Nanobody substitutions against a ubiquitin-like domain-containing protein from Eubacteriales

Target sequence: METKLLITLDIASISQSFEVLVPDFLKVKELIPLFVKIAEELSGKMYQSSGTEFLCSCAENTLLDANSTLGEYHIKNGDRFILL

Starting nanobody, numbered sequentially along the chain: QVQLVESGGGVVQTGDSLMLSCTVSGHTYSIAAVGWFRQTPRKQREFVAAINLFVVTTIYGNSVKGRFTVSRDNAKNMVYLRMNSLKPEDTAVYFCAVTTSHVLSEDMEKDMAYWGQGTQVTVSS

The two are predicted to dock like this:
Amino acid sequence: METKLLITLDIASISQSFEVLVPDFLKVKELIPLFVKIAEELSGKMYQSSGTEFLCSCAENTLLDANSTLGEYHIKNGDRFILL
Amino acid sequence: QVQLVESGGGVVQTGDSLMLSCTVSGHTYSIAAVGWFRQTPRKQREFVAAINLFVVTTIYGNSVKGRFTVSRDNAKNMVYLRMNSLKPEDTAVYFCAVTTSHVLSEDMEKDMAYWGQGTQVTVSS
């Protein structure tokens, strides 16, 4: 059974947020391109990818390791993350 | 490879409800949204409803708004179309289709990457 987490994704550069359902088994390095695509498409291309984005946990005030999954961080539904 | 199978079609009476299912299998996390469309022999394919699989949003075509509900069961990789208050004009072959685009719109047919085989719904007077 696939587990998905409901998170709030803040896109700081455009001051927009999205509620996103994500599989807990994807690595952060796989999540970042997904989040970039969501930001680009749903902002009407206002968001422009730098190619060097990072994902930050608001609760931990820390950058997430690219090779880790959200499941490894004990993420709860409703947690907030920032795409930088 | 992404595979789509519709089910739940059949013959019903005016006013009845029916629920269609779309099972999405294969490498599915790249799929951003599922759309439902319907086709009669004499008209262009019509957009019915769509649901985003990652962002919590749905949209409906004007002819079905208020009567149809699209939903999902992420644990089973299934998307549902519940059709209430069916009318003879709802008679059609119903297709599910998937896209990698996260934007939902009534003209999203052009963005669909994979299509199911279709399931017939017939609503008798």

All structures and binding outcomes here are computed, and none is a measurement.

Mutant 1. Y29→F, T100→D, V103→R and D107→N together likely make the binder neither tighter nor looser than the starting design, our first reference. F29 rests against target L26, which Y29 only grazes. D100 keeps the backbone hydrogen bond to target K37 and adds a salt bridge, while R103 trades packing on target E41 for a hydrogen bond to its backbone. Position 107 makes no steady contact either way, and binder A75 leaves target M1. Gains and losses may cancel; the reference stays.

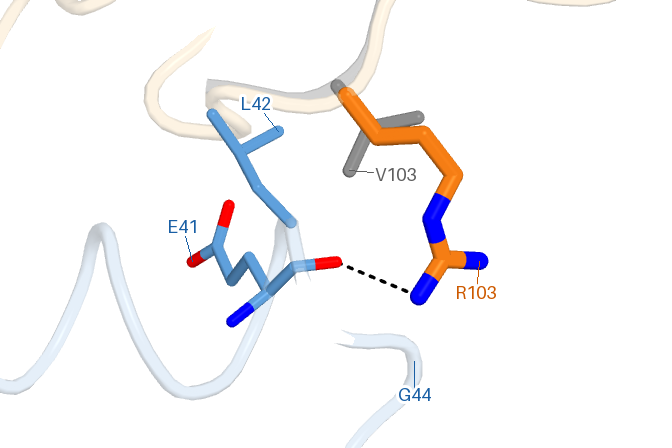
V103→R near target E41, L42 and G44, with the old side chain gray, the new one orange and target residues blue. These views use one predicted model apiece and draw its polar contacts as dashes; the text goes by what most predictions agree on, which may be fewer bonds.

Mutant 2. The F54→L variant shows poorer predicted binding. In the reference, this CDR2 residue pairs its backbone with target L21, on a strand, and lays its ring on target L34, on a helix. With leucine, no reliable binding arrangement emerges. Leucine is also hydrophobic, so the size or flatness of the ring probably matters.

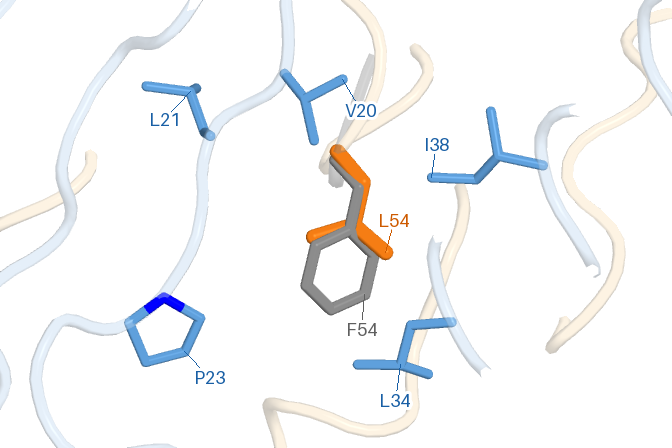
F54→L with target V20, L21, P23, L34 and I38.

Mutant 3. The variant with Y29→F, A33→S, T100→D and H102→V shows reduced binding to the target in the model. Its placement is uncertain, so there are no new contacts to read. A33 has no steady contact to lose, whereas H102, in CDR3, lies against target K37, I38 and L42 and makes a backbone hydrogen bond to target E41. That makes H102→V the main suspect, though this mutant cannot isolate it.

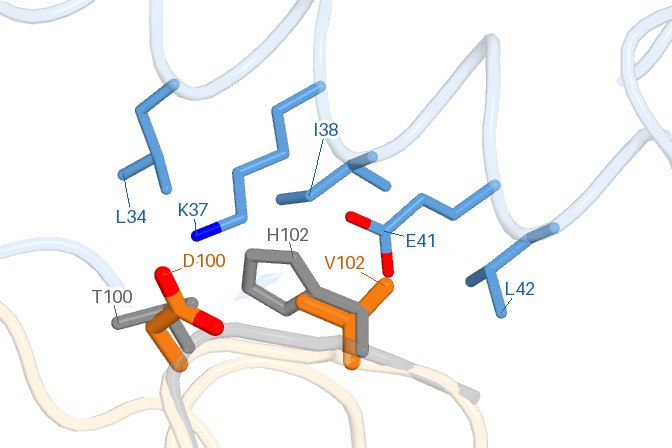
H102→V and T100→D with target L34, K37, I38, E41 and L42.

Mutant 4. After Y29→V, V56→H, T100→D and H102→V, the binder is expected to lose affinity relative to the reference. Again the complex cannot be modelled with confidence. In the reference, Y29 only brushes target L26, and V56 is in marginal contact with target L6 and E19. The substitutions shared with mutant 3 are T100→D and H102→V, and the first is tolerated in mutant 1.

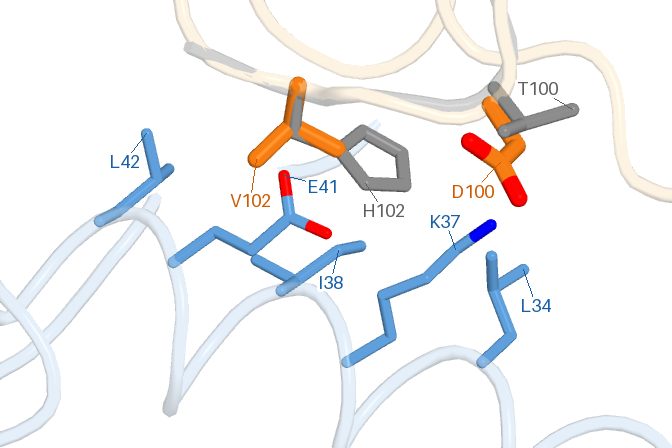
T100→D and H102→V beside target L34, K37, I38, E41 and L42.

Mutant 5. Checked in silico, S101→A looks like a wash. Serine and alanine both sit at the fringe of target E41, so the hydroxyl appears to contribute little here. Binder Y29 picks up packing on target F25 without an evident benefit, and the reference is unchanged.

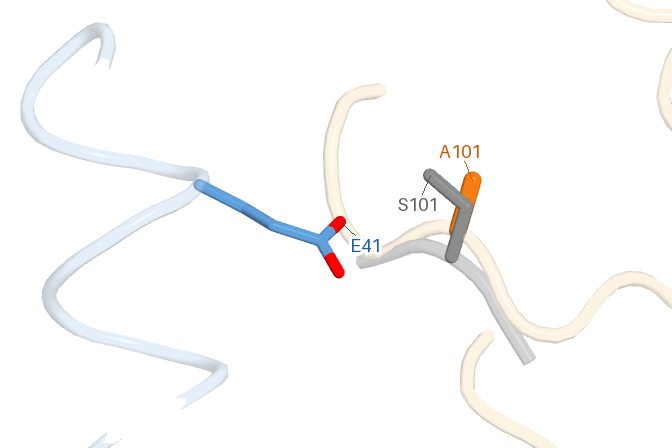
S101→A next to target E41.

Mutant 6. H102→V alone likely makes the binder looser than the reference. The histidine lies across target K37, I38 and L42, and with valine the binder finds no dependable position. A short, branched side chain probably cannot span that stretch of helix. This substitution could by itself account for mutants 3 and 4.

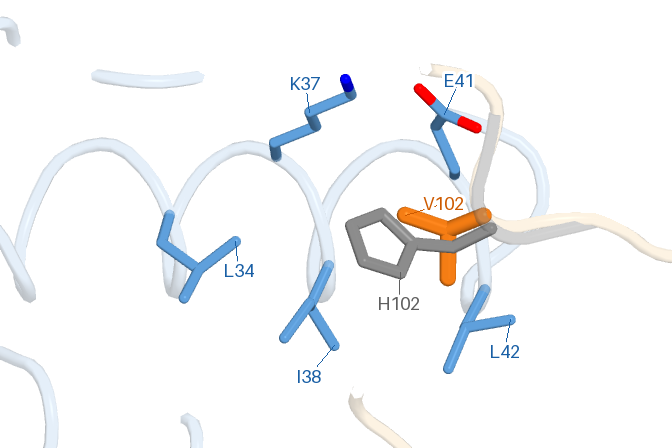
H102→V against target L34, K37, I38, E41 and L42.

Mutant 7. The H102→S variant shows poorer computed binding. As with valine, the model settles on no convincing complex. Serine can form hydrogen bonds but offers almost no packing surface. Since a small polar and a small hydrophobic residue both fall short, the reach of the histidine ring seems important.

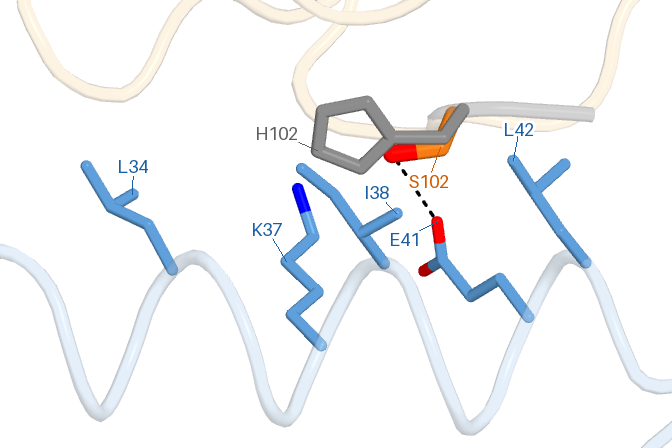
H102→S against target L34, K37, I38, E41 and L42.

Mutant 8. The Y29→R variant shows essentially unchanged binding to the target in the prediction. The faint contact of this CDR1 tyrosine with target L26 gives way to no steady contact at all, and binder A75 comes off target M1. Neither seems to count for much in this reference, which we keep.

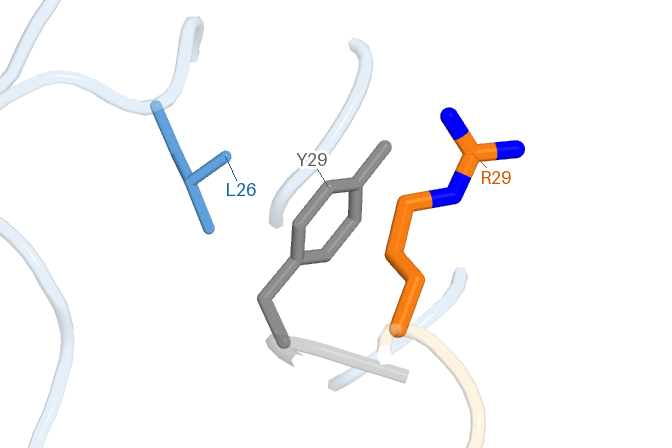
Y29→R near target L26.

Mutant 9. After F54→Y, the binder is predicted to gain affinity over the reference. Tyrosine preserves both the backbone hydrogen bond with target L21 and the packing on target L34. It retains the ring that leucine lacks, but no new contact explains the benefit of its hydroxyl. This mutant becomes the reference.

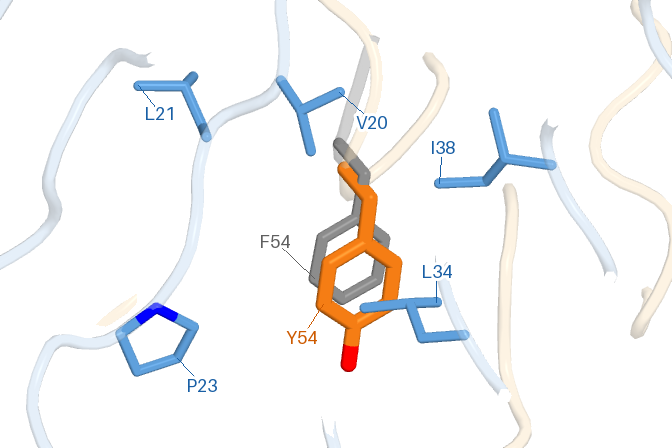
F54→Y with target V20, L21, P23, L34 and I38.

Mutant 10. In silico, V103→I looks like neither an upgrade nor a downgrade. Both side chains lean on target E41 from CDR3, and the extra carbon finds no further partner. The reference remains mutant 9.

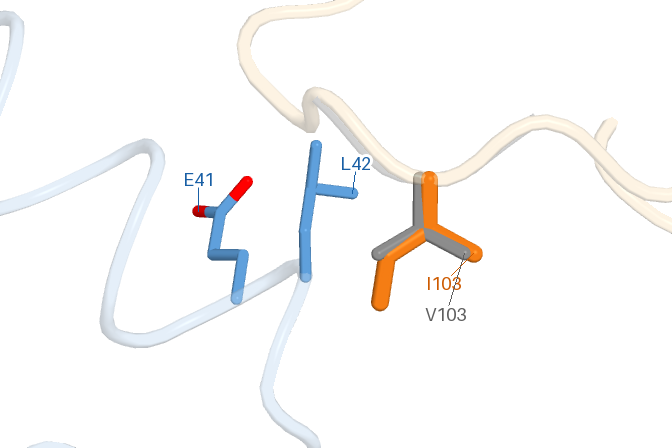
V103→I beside target E41 and L42.

Mutant 11. T28→D, L53→F, T57→S and V103→I together likely make a tighter binder than the reference. Positions 28 and 57 have no steady target contact before or after. L53 skims target K4 and L21, F53 skims only L21, and I103 packs on target E41 as valine does. These contacts do not explain the gain, and V103→I is neutral alone. All four substitutions carry forward into the new reference.

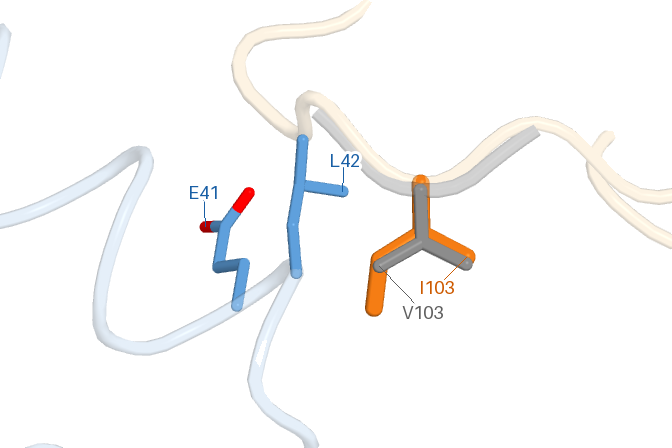
V103→I, one of this mutant's substitutions, with target E41 and L42.

Mutant 12. The variant combining F53→I, V55→L, V56→S and I103→F shows poorer predicted binding. Position 53 stays marginal at target L21. L55 adds target V20 to the valine's partners, target I38 and L42; F103 shifts from target E41 to L42; and binder Y29 gains target F25. In this reference, however, V56 packs on target E19 and pairs with its backbone, while S56 hardly reaches it. Losing that hold on the strand may outweigh the added packing, though no substitution is isolated.

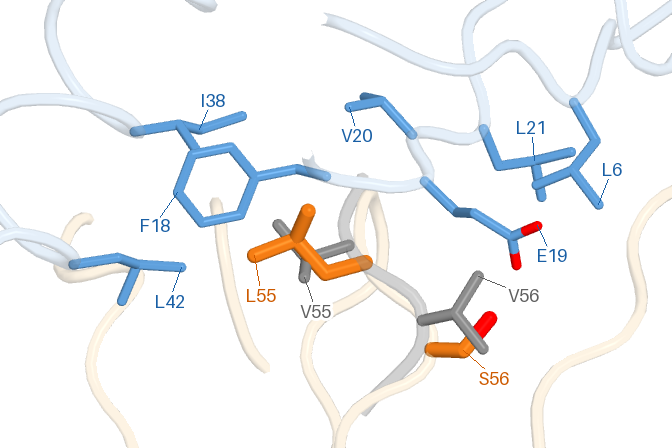
V55→L and V56→S among target L6, E19, V20, L21, I38 and L42.

Mutant 13. The T100→D variant shows improved binding to the target in the model. Aspartate keeps the backbone hydrogen bond to target K37, and its charge suits a neighbouring lysine, although the salt bridge of mutant 1 is absent. The new contacts lie elsewhere. Binder V56 packs on target V20, and in the framework D73 forms a salt bridge with target K4 while N74 hydrogen-bonds to the backbone of target L21. The whole binder may be seating better. This is the new reference.

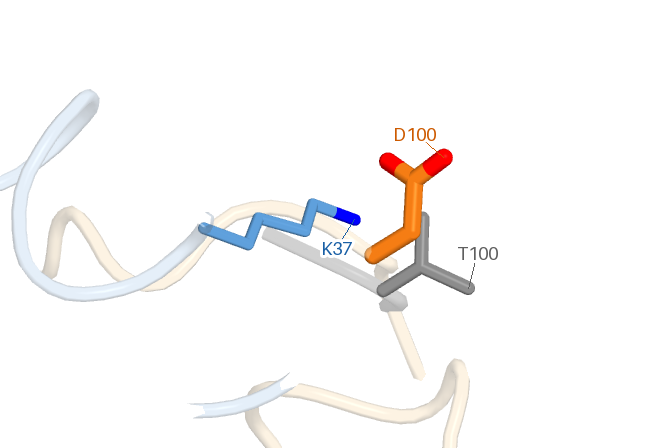
T100→D beside target K37.

Mutant 14. After V56→R, the binder is expected to show a large loss in affinity. Arginine forms a salt bridge with target E19 and lies on target L6, but gives up the valine's backbone pairing with E19 and its packing on E19 and V20. Binder D73 also loses its salt bridge to target K4, and N74 leaves target L21 and P23. An attractive charge pair apparently cannot make up for disturbing the fit along the strand.

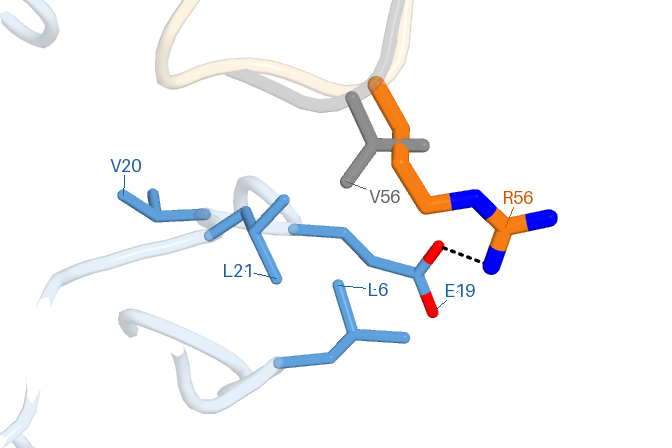
V56→R with target L6, E19, V20 and L21.

Mutant 15. Evaluated in silico, Y29→H, S30→E, Y54→R and S101→T together look like a major downgrade. No trustworthy complex is obtained. In the reference, S30 and S101 only graze target K37 and E41, respectively, while Y29 now rests on target L26. Y54 pairs with target L21 and covers target P23 and L34. Putting a flexible, charged arginine on that hydrophobic patch is a plausible cause, but the other substitutions may contribute.

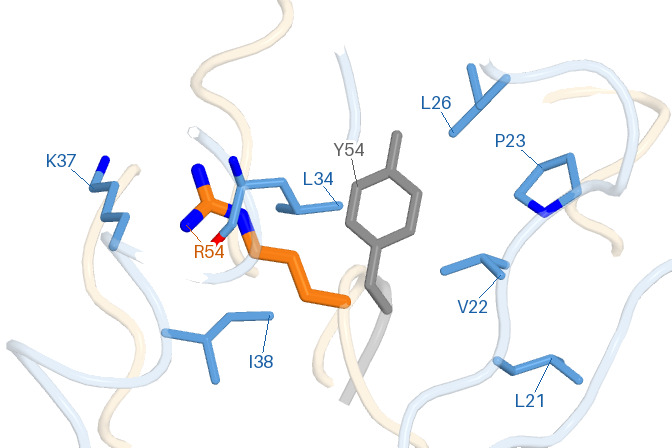
Y54→R, with the variant laid onto the earlier design's pose, near target L21, P23, L26, L34 and I38.

Mutant 16. Y54→F, T99→S, H102→F and I103→R likely make the binder much looser than the reference. F54 keeps the tyrosine's contacts, position 99 has no steady partner, and position 103 stays peripheral. F102 extends its packing to target L34 but lacks the histidine's side-chain hydrogen bond to target E41, which binder S101 now bonds to instead. Binder V56 loses target V20, and binder R72 and N74 lose their contacts with target L21. The mutant also reverses the favorable step of mutant 9, so the loss cannot be assigned to F102 alone.

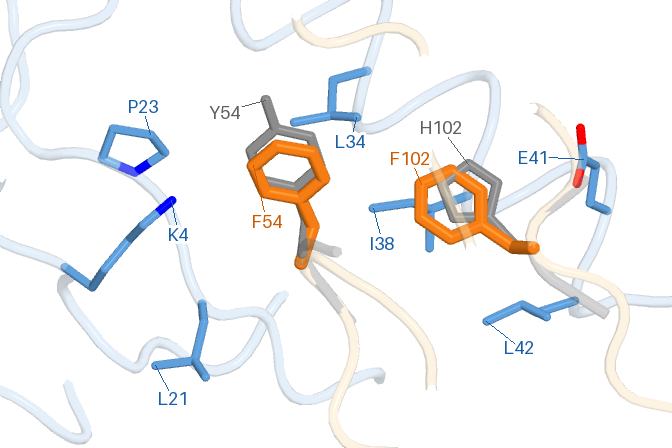
H102→F and Y54→F with target L21, P23, L34, I38, E41 and L42.

Mutant 17. The Y54→I variant shows far poorer computed binding. Isoleucine retains the backbone hydrogen bond with target L21, but packs on target V20 and I38 in place of P23 and L34. The contacts of binder V56 with target V20, D73 with K4 and N74 with the L21 backbone all weaken or disappear. Together with mutant 2, this suggests that an aliphatic side chain cannot stand in for the aromatic ring.

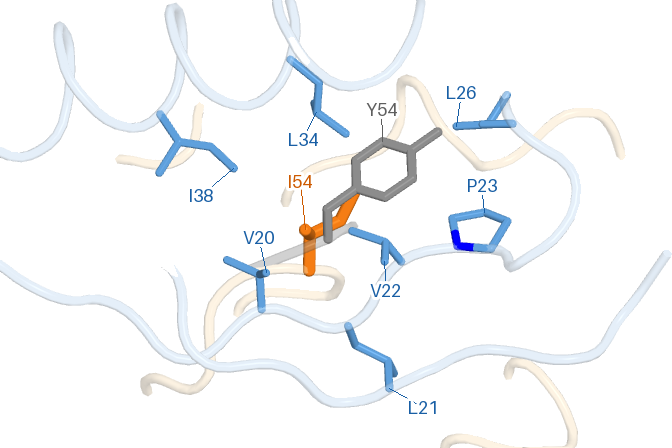
Y54→I among target V20, L21, P23, L34 and I38.

Mutant 18. The variant with S30→R, F53→G, V55→A and V56→A shows greatly reduced predicted binding to the target. The model cannot place it reliably. The alanines trim the side chains that pack on target I38 and L42 (V55) and on target E19 and V20 (V56). Glycine may loosen CDR2, and arginine brings a positive charge near target K37. Any of these could contribute.

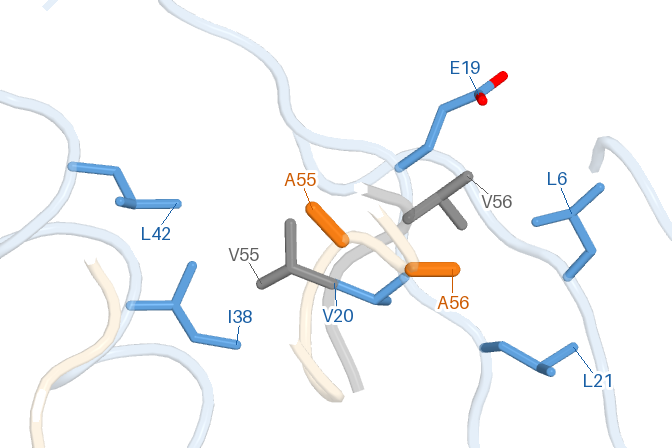
V55→A and V56→A, with the variant laid onto the earlier design's pose, near target E19, V20, L21, I38 and L42.

Mutant 19. After Y29→R, the binder is predicted to lose much of its affinity relative to the reference. Arginine still packs on target L26, and binder I103 gains packing on target E41. Yet binder D73 loses its salt bridge to target K4, and N74 lets go of target L21 and P23. The same substitution is neutral in mutant 8, so its cost probably depends on the framework contacts established since then.

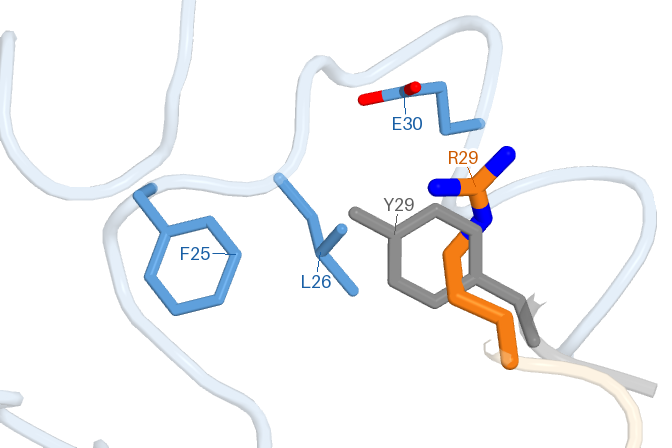
Y29→R near target F25, L26 and E30.

The best design overall is mutant 13, carrying T28→D, L53→F, F54→Y, T57→S, T100→D and V103→I. It is predicted to bind far better than the starting nanobody, and its interface is modelled with confidence.

Final sequence: QVQLVESGGGVVQTGDSLMLSCTVSGHDYSIAAVGWFRQTPRKQREFVAAINFYVVSTIYGNSVKGRFTVSRDNAKNMVYLRMNSLKPEDTAVYFCAVTDSHILSEDMEKDMAYWGQGTQVTVSS

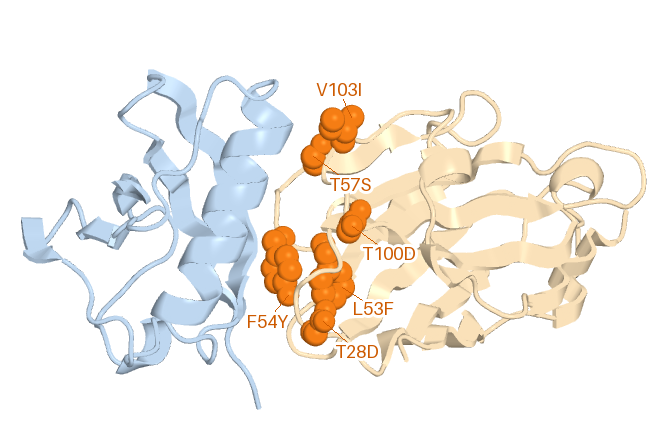
The final complex, with the target pale blue, the binder pale orange and side chains that differ from the start as orange spheres.

The predictions favor a binder that holds both the target's E19–P23 strand and its L34–L42 helical face. Binder position 54 links the two and does best with tyrosine, its backbone paired with target L21 and its ring on P23 and L34. Small hydrophobic valines suit the next positions, with V55 on target I38 and L42, and V56 packed on target E19 and V20 and paired with the E19 backbone.

On the helix, the predictions favor histidine at binder position 102, where it both packs and hydrogen-bonds to target E41, and aspartate at 100 beside target K37. Binder R72 to A75 add framework contacts with target K4, L21 and P23, and Y29 on target L26 is best retained once those form. Positions 101 and 103 tolerate the conservative substitutions tried singly.

The models argue against aliphatic residues at binder position 54, small residues at 102, arginine at 56 and, in the final design, arginine at 29. An extra salt bridge or hydrophobic contact is not favored when it comes at the expense of the strand pairing or the framework contacts.